Designing a minibinder for a Flavobacteriales DUF6705 domain-containing protein

Target sequence: MKHLFKILSLFLIALSCKAQSPVIDLHTSDFTNIENTYYKDIENFYGQFVGTWVYSDDVKTIRYRFAKKDMFYYQSQKSFYYDFLVGEMQYIENGVEKINSLNRVDLDFDIIFKYSMSSIAKIGYSFIPLCHECPHDVKRLAMSYDEPTNDDFELSAIFVMRRVVEDSVEKLKVQYKPNTMASGESQRDMSQPSTTTDFTIPYGDYTLVREN

Starting binder: RKEDRRVRVLLNLMKDNGYFSDDDDAEERLEKVQDIADSDDDDDNEIEIDPIVLQLLLDKLNSQSTKK

In silico complex, binder last:
Amino acid sequence: MKHLFKILSLFLIALSCKAQSPVIDLHTSDFTNIENTYYKDIENFYGQFVGTWVYSDDVKTIRYRFAKKDMFYYQSQKSFYYDFLVGEMQYIENGVEKINSLNRVDLDFDIIFKYSMSSIAKIGYSFIPLCHECPHDVKRLAMSYDEPTNDDFELSAIFVMRRVVEDSVEKLKVQYKPNTMASGESQRDMSQPSTTTDFTIPYGDYTLVREN
Amino acid sequence: RKEDRRVRVLLNLMKDNGYFSDDDDAEERLEKVQDIADSDDDDDNEIEIDPIVLQLLLDKLNSQSTKK
């Protein structure tokens, strides 16, 4: 009776070892060639950004809404799974709503570029764009940036963010900048039709406050 | 075939941070990206690239490194 129970336990342990694929912290840059590895946000770094953040001034209101998507499947020469953060936005200028895709963040698209924003990399203090006011041990999240109303595949921007708490208020500090690779070629063709435009939300450094 | 915007943004960020020179060909860029992916010491790295974006970048650079 006790021996049968021990034998069954050994079989279950062995089956578990053979069936499991590795789970790796996606923020360590360890890249394995093991099939079906799961690159997981183990310490929930993305979780701090989840929710809705708002900036307002006399002219404009900007909202970003982020959600965490778990265990997205990718197949190249090897297959793996990964976590990522996605985002959508609202933009109101002089009382006119020009963009509102906030609810899209709740949809489960099978193609990641259908989200306006998605996570790229965690970056530190010395990484450009610089943040001179940041603590030396800061960890910041770089995002791909698009707008749902944009149809120009060549447009891109730098979008880097961090969460801070100031006077018990959660704030999202954003550096939203034009892509520097275009610096040598920007504005050179002023005579072309305006089919190639900038994004609708103006570039800048923004401090947003958590709304939900 | 459309380029994933995440790859383009990452390439621009890495160039701005001195990872690539204007003289680098695709093979040299591939080697430098591979060094980041193979690093065992994350304490000195200022960038932790998401694995999917790293794979997409490597695939792009491999296709560009075709020798003549």
């Amino acid at each position: 009776m006790k021996h049968l129970f021990k034998i069954l336990s050994l079989f279950l342990i062995a089956l578990s070892c053979k069936a499991q694929s590795p789970v790796i912290d996606l923020h360590t840059s360890d890249f394995t060639n093991i099939e079906n590895t799961y690159y997981k946000d183990i310490e929930n770094f993305y979780g701090q950004f989840v929710g809705t953040w708002v900036y307002s001034d006399d002219v404009k209101t900007i909202r970003y809404r982020f959600a965490k998507k778990d265990m997205f499947y990718y197949q190249s020469q090897k297959s793996f799974y990964y976590d990522f953060l996605v985002g959508e936005m609202q933009y109101i200028e002089n009382g006119v709503e020009k963009i509102n895709s906030l609810n899209r963040v709740d949809l489960d698209f099978d193609i990641i570029f259908k989200y306006s924003m998605s996570s790229i990399a965690k970056i530190g203090y010395s990484f450009i764009p610089l943040c001179h006011e940041c603590p030396h041990d800061v960890k910041r999240l770089a995002m791909s940036y698009d707008e749902p109303t944009n149809d120009d595949f060549e447009l891109s921007a730098i979008f880097v963010m961090r969460r801070v708490v100031e006077d018990s208020v959660e704030k999202l500090k954003v550096q939203y900048k034009p892509n520097t690779m275009a610096s040598g070629e920007s504005q050179r063709d002023m005579s072309q039709p305006s089919t190639t435009t900038d994004f609708t939300i103006p570039y800048g450094d923004y401090t947003l406050v958590r709304e939900n | 075939r459309k380029e994933d915007r995440r790859v383009r943004v990452l390439l621009n960020l890495m160039k701005d941070n001195g990872y690539f020179s204007d003289d680098d060909d695709a093979e040299e860029r591939l080697e430098k990206v591979q060094d980041i992916a193979d690093s065992d010491d994350d304490d000195d790295n200022e960038i932790e690239i998401d694995p999917i974006v790293l794979q997409l970048l490597l695939d792009k650079l491999n296709s560009q490194s075709t020798k003549k």

None of these binders was made or tested; all structures and outcomes are computed predictions.

Q: Suppose the starting binder, our current lead, takes on K15Q, N17H and L56F. Is that an upgrade?

A: No, a large predicted downgrade. Binder Lys15 and Leu56 originally rest on target Met181 and Tyr74 respectively, while binder Asn17 hydrogen-bonds to the target's Ile128 backbone. The new design cannot be placed reliably, so the cause is unclear.

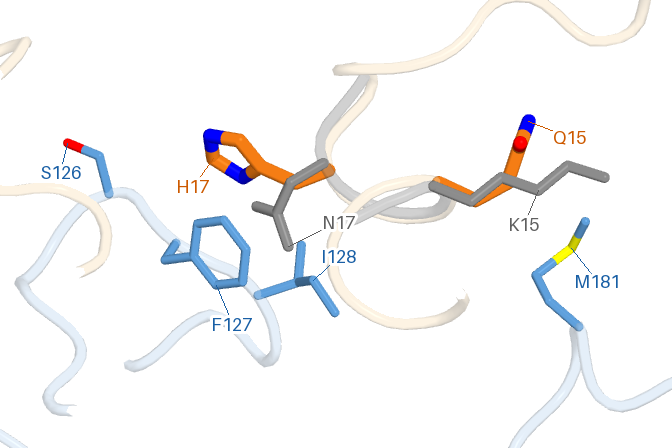
N17H and K15Q (old side chains gray, new orange) near target Phe127, Ile128 and Met181 (blue). In every panel, a dashed line is a polar contact in that particular model; the text counts only contacts that most of the models share.

Q: Gain, loss or no change from R5K, E48T and D50L?

A: A predicted loss. Binder Lys5 keeps the salt bridge to target Asp146, and Thr48 keeps the backbone pairing with target Lys122. Leu50 adds packing but forfeits aspartate's hydrogen bonds to target Tyr46 and Ser119, the likeliest cost.

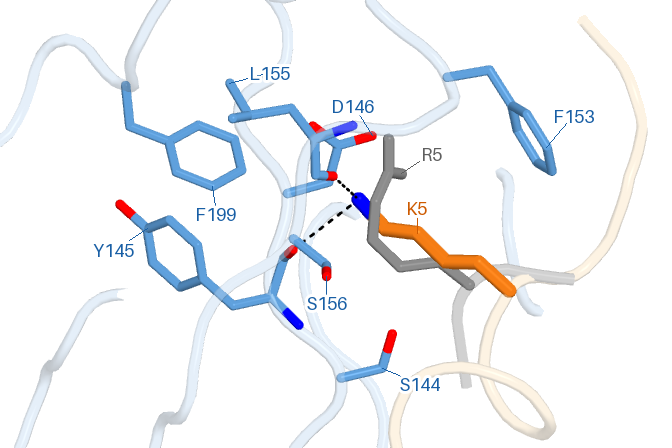
R5K near target Asp146, Phe153 and Leu155.

Q: True or false: the design with R6F and D50I binds less tightly than the current lead.

A: True, far less tightly in the prediction. Binder Phe6 lies against target Phe113 and Ile120, but Ile50 cannot hydrogen-bond to target Tyr46 or Ser119. Nonpolar contact seems a poor substitute for those bonds.

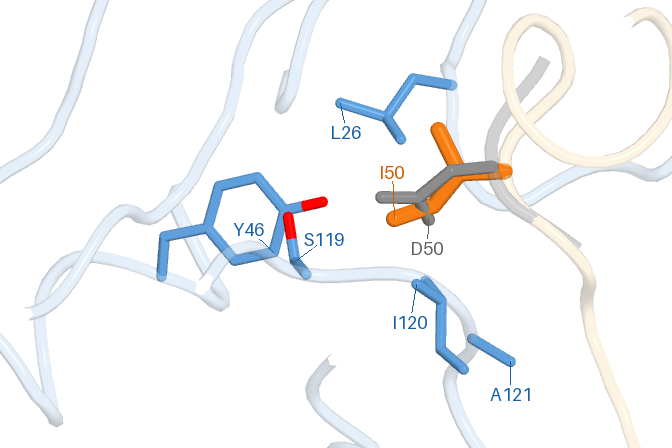
D50I near target Tyr46, Ser119 and Ile120.

Q: Would R5K and D40K make the binder better?

A: Probably, yes; it is predicted to improve and becomes the current lead. Binder Lys5 retains the bridge to target Asp146 and meets Phe153. In a binder loop, Lys40 grazes target Asp30, where a positive charge may suit better than a negative one. Neither change is isolated.

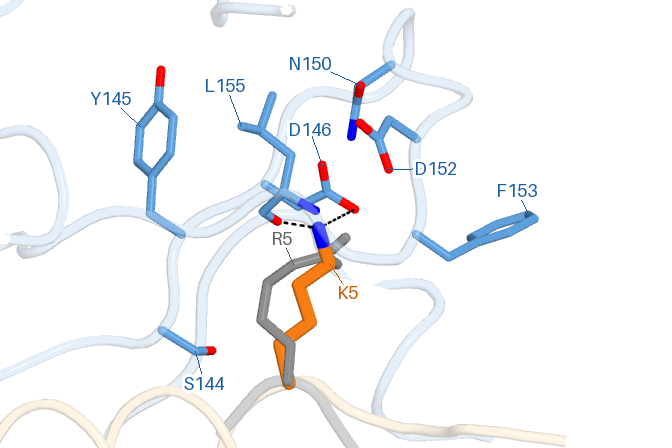
R5K beside target Asp146, Asp152 and Phe153.

Q: Suppose L10Q, D50K and V53I are swapped in. Is that an upgrade?

A: No, a steep predicted downgrade, with no dependable binding arrangement. In the current lead, all three positions touch target Ile120. Polar Gln10 may suit that greasy side chain poorly, and Lys50 cannot accept hydrogen bonds as aspartate does.

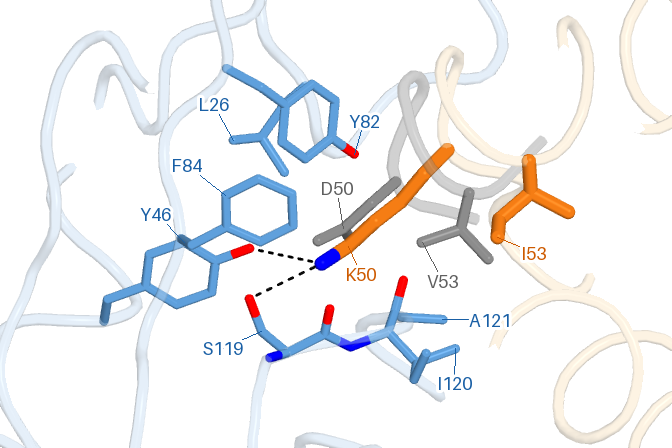
D50K and V53I near target Tyr46, Ser119 and Ile120.

Q: Gain, loss or no change from L10R, N17L and I49N?

A: A large predicted loss. The design docks too uncertainly to show new contacts. Plausibly, binder Arg10 puts a charge against target Ile120, Leu17 gives up the hydrogen bond to target Ile128, and Asn49 makes a nonpolar strand position polar.

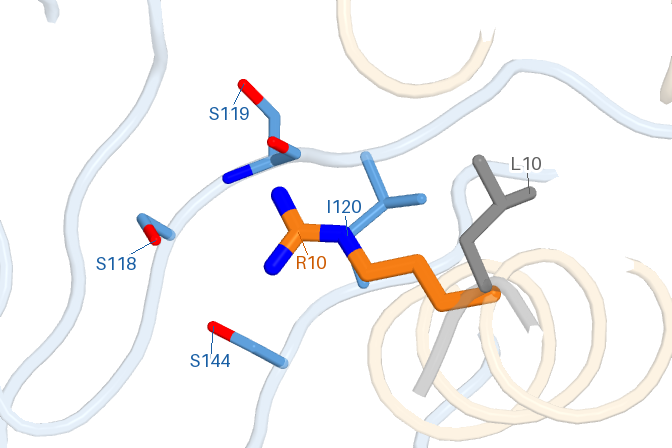
L10R, overlaid on the earlier design's pose, near target Ile120 and Ser144.

Q: True or false: R6Q, D50K and I52V together weaken binding.

A: True, and the computed drop is large. Binder Gln6 hydrogen-bonds to target Ser118, and Val52 stays among the target's aromatic rings. Lys50 reaches the backbone of target Asp83 but abandons the bonds to Tyr46 and Ser119, again suggesting that binder Asp50 matters.

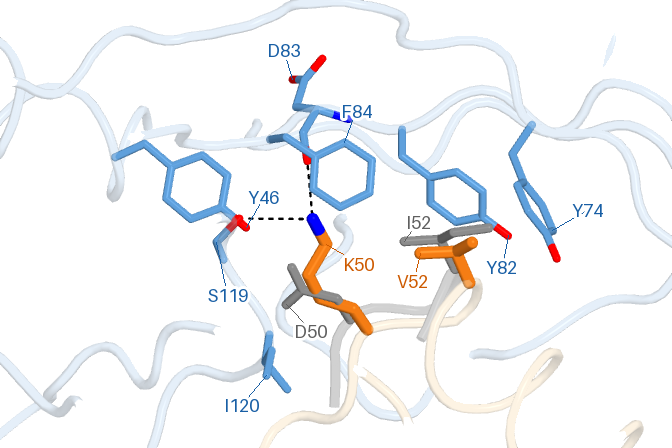
D50K and I52V near target Tyr46, Tyr82, Asp83 and Ser119.

Q: Would R8F, L10F and I52P make the binder better?

A: Probably not; the prediction looks worse. Binder position 8 leaves target Glu154 for Ser183, Phe10 only brushes target Ile120, and Pro52 loses target Tyr74. Any of these could contribute.

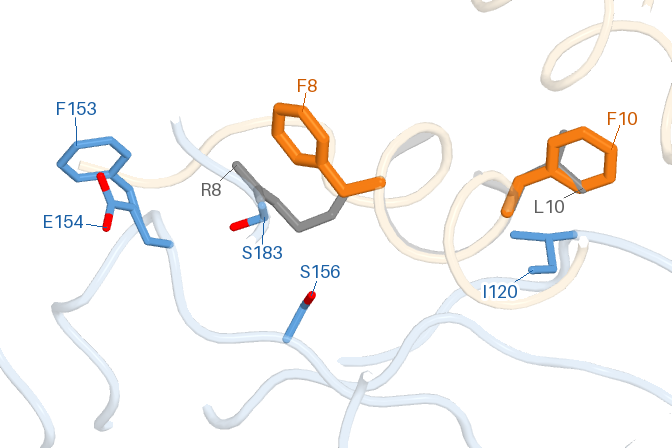
R8F and L10F near target Ile120, Glu154 and Ser183.

Q: Suppose the binder receives E3M, N12R and D16F. Is that an upgrade?

A: No, a large predicted downgrade. In the binder's first helix, Met3 finds no lasting partner, Arg12 bonds to the backbone of target Asn179, and Phe16 trades a hydrogen bond with target Thr180 for packing around Ile158 and Met181. These contacts do not explain so large a fall.

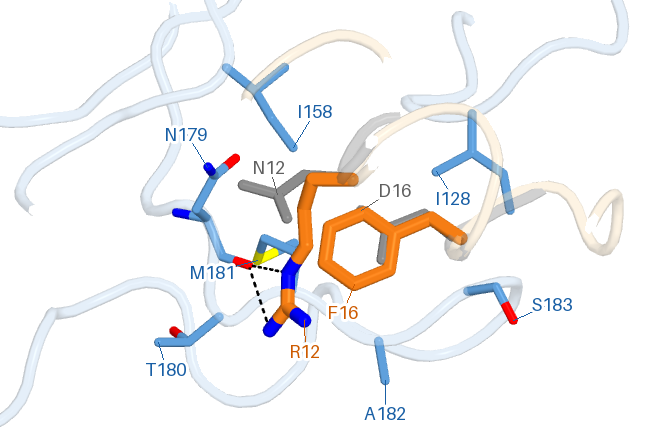
D16F and N12R near target Ile158, Asn179, Thr180 and Met181.

Q: Gain, loss or no change from L10R, N17K and D41T?

A: A heavy predicted loss, with no trustworthy placement. Binder Asp41 has no regular partner to lose, so suspicion falls on putting charge beside target Ile120 and removing binder Asn17, which bonds to target Ile128.

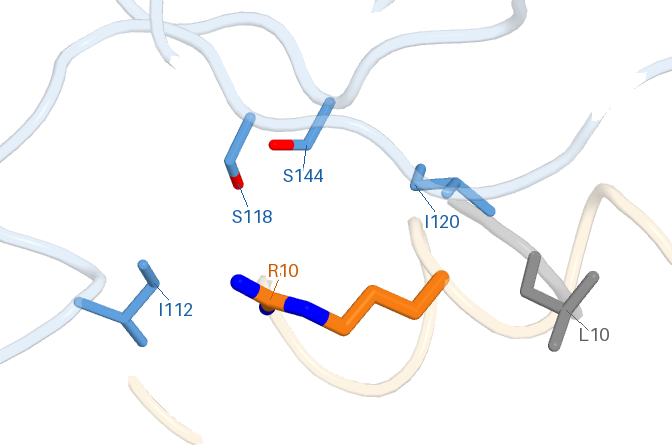
L10R, superimposed on the earlier design's pose, near target Ile112 and Ile120.

Q: True or false: the design with D16L, K40I and I52V binds less tightly than the current lead.

A: False; predicted binding is roughly equal, and the current lead stays. Binder Leu16 drops the hydrogen bond to target Thr180, Ile40 leans on target Asp30, and Val52 still meets target Tyr74, Phe80 and Tyr82. Neither that bond nor the charge of Lys40 appears essential.

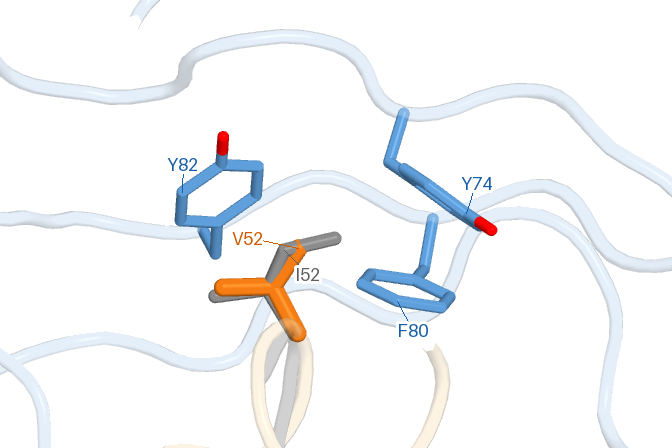
I52V beside target Tyr74, Phe80 and Tyr82.

Q: Would V9L, L10M and D38T make the binder better?

A: Probably, yes; modelled binding improves, making this the current lead. Binder Leu9 and Met10 keep target Ile120 covered, and the longer Leu9 also reaches target Asn179. Thr38 skims target Ser29 and Phe31 and removes a negative charge near target Asp30. Better nonpolar fit and less repulsion may both help.

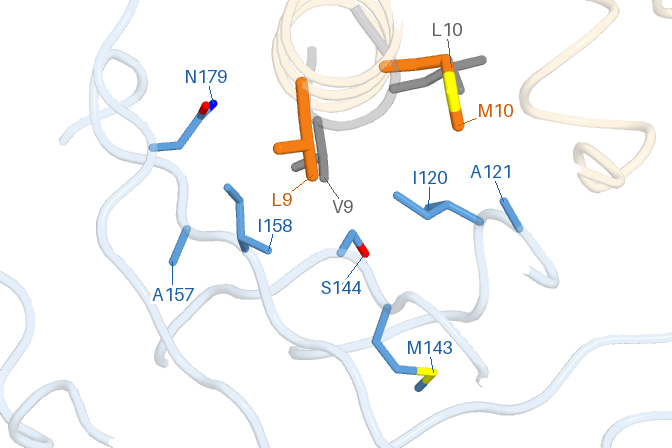
V9L and L10M near target Ile120, Ile158 and Asn179.

Q: Suppose K5Q, R8I and I52L go in. Is that an upgrade?

A: No, a predicted downgrade. Neutral binder Gln5 loses the salt bridge to target Asp146, and Ile8 loses arginine's hydrogen bond to the target's Phe153 backbone. Leu52 keeps its aromatic neighbours, so the missing positive side chains seem the likelier cause.

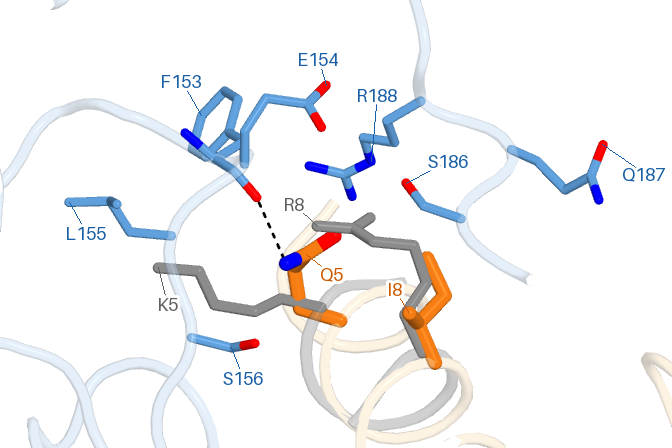
K5Q and R8I near target Phe153, Glu154 and Gln187.

Q: Gain, loss or no change from K2F, R6M and D16G?

A: Essentially no predicted change, so none is kept. Binder Phe2 gives up a salt bridge to target Asp146, and Met6 gives up hydrogen bonds to target Ser118 and Ser144. Both still touch target Phe113, which may suffice, and binder position 16 has little contact either way.

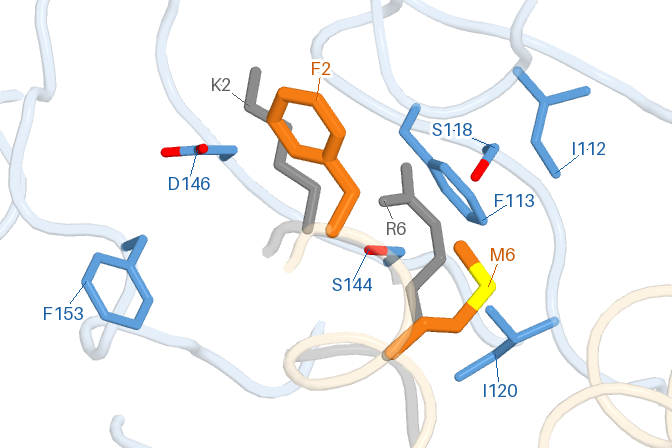
R6M and K2F near target Phe113, Ile120 and Asp146.

Q: True or false: R8V with P51F loosens binding.

A: True, by a wide predicted margin. Binder Val8 loses touch with the target. Pro51, at the start of the binder's third helix, nestles among target Leu26, Phe31, Tyr39, Phe80 and Tyr82. Phe51 loses Leu26 and Tyr82 from that group, perhaps because its larger ring fits poorly.

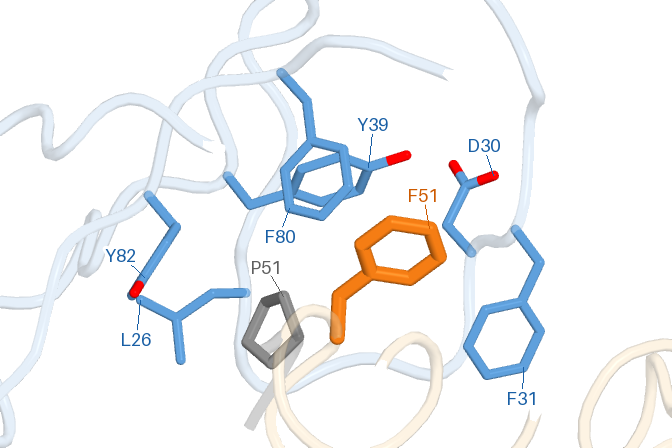
P51F among target Leu26, Phe31, Tyr39, Phe80 and Tyr82.

Q: Would R6V, E48T and L54V make the binder better?

A: Probably, yes; tighter binding is predicted, and this becomes the current lead. Binder Val6 stays on target Phe113, Val54 on target Phe31, and Thr48 remains bonded to target Ser29 and Lys122. The binder's Ala37 gains a backbone bond with target Asp30. Threonine's liking for strands, or closer seating with smaller side chains, may contribute. With R5K and E48T both now in improved designs, D50L looks more responsible for their earlier joint loss.

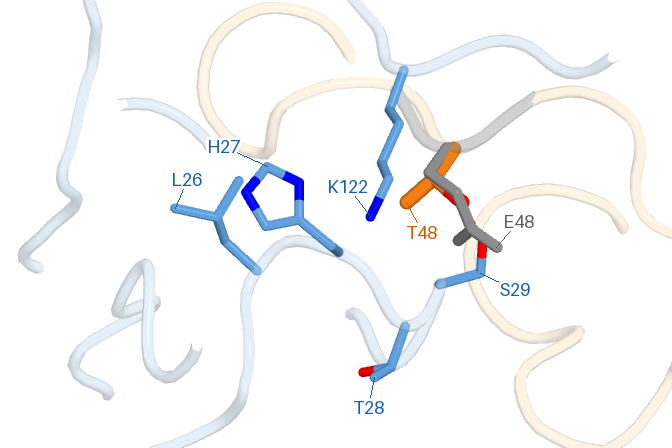
E48T beside target His27, Thr28, Ser29 and Lys122.

Q: Suppose K2P and S63E are introduced. Is that an upgrade?

A: No, the prediction is more of a wash, and the current lead stands. Binder Pro2 touches target Phe113 as lysine does, and position 63 in the third helix makes no lasting contact in either form.

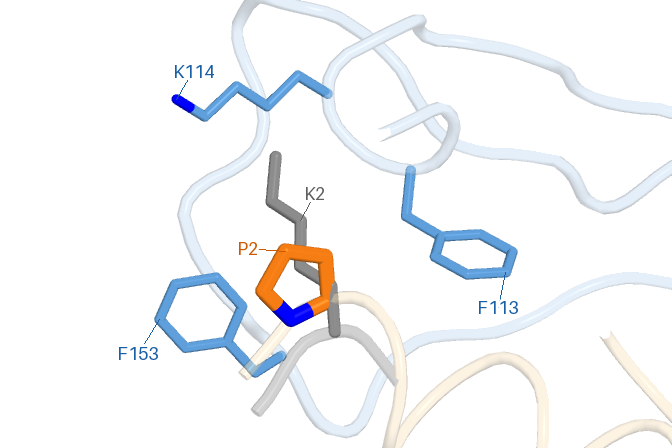
K2P near target Phe113, Lys114 and Phe153.

Q: Gain, loss or no change from E28Q and S39G?

A: No real predicted change, and neither is kept. Binder position 28 does not engage the target, and Gly39 preserves a backbone bond to target Ser29 that needs no side chain. Binder Lys40 loses its hold on target Ser29 and Asp30 at little apparent cost.

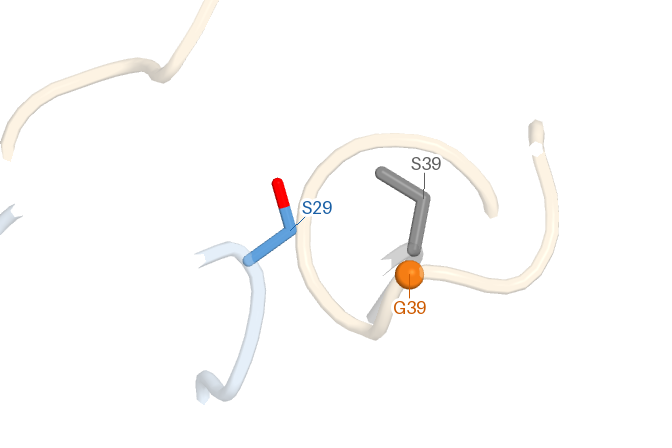
S39G beside target Ser29.

The best design overall carries R5K, R6V, V9L, L10M, D38T, D40K, E48T and L54V. It is predicted to bind far better than the start, with a confidently modelled interface.

Final sequence: RKEDKVVRLMLNLMKDNGYFSDDDDAEERLEKVQDIATSKDDDDNEITIDPIVVQLLLDKLNSQSTKK

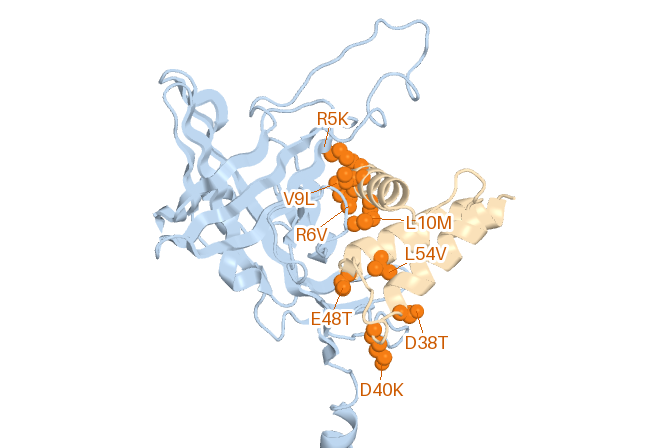
The final complex, with the target pale blue, the binder pale orange and side chains that differ from the start as orange spheres.

Along the binder's first helix, the predictions favor a positive charge at position 5 for target Asp146, arginine at 8 near target Glu154, and nonpolar, nonaromatic side chains at 9 and 10 over target Ile120. Binder Leu13 and Asn17 cover target Phe127, with the asparagine also bonding to the target's Ile128 backbone. Further along, the favored designs pair a strand residue such as Thr48 with target Lys122 and keep Asp50 for target Tyr46 and Ser119. Compact Pro51 and aliphatic residues at 52 and 54 meet the target's aromatic rings.

The predictions argue against replacing binder Asp50 or Asn17, making position 10 polar or charged, removing the positive charges at 5 and 8, or enlarging Pro51. Because every design combines changes, each of these preferences remains an inference.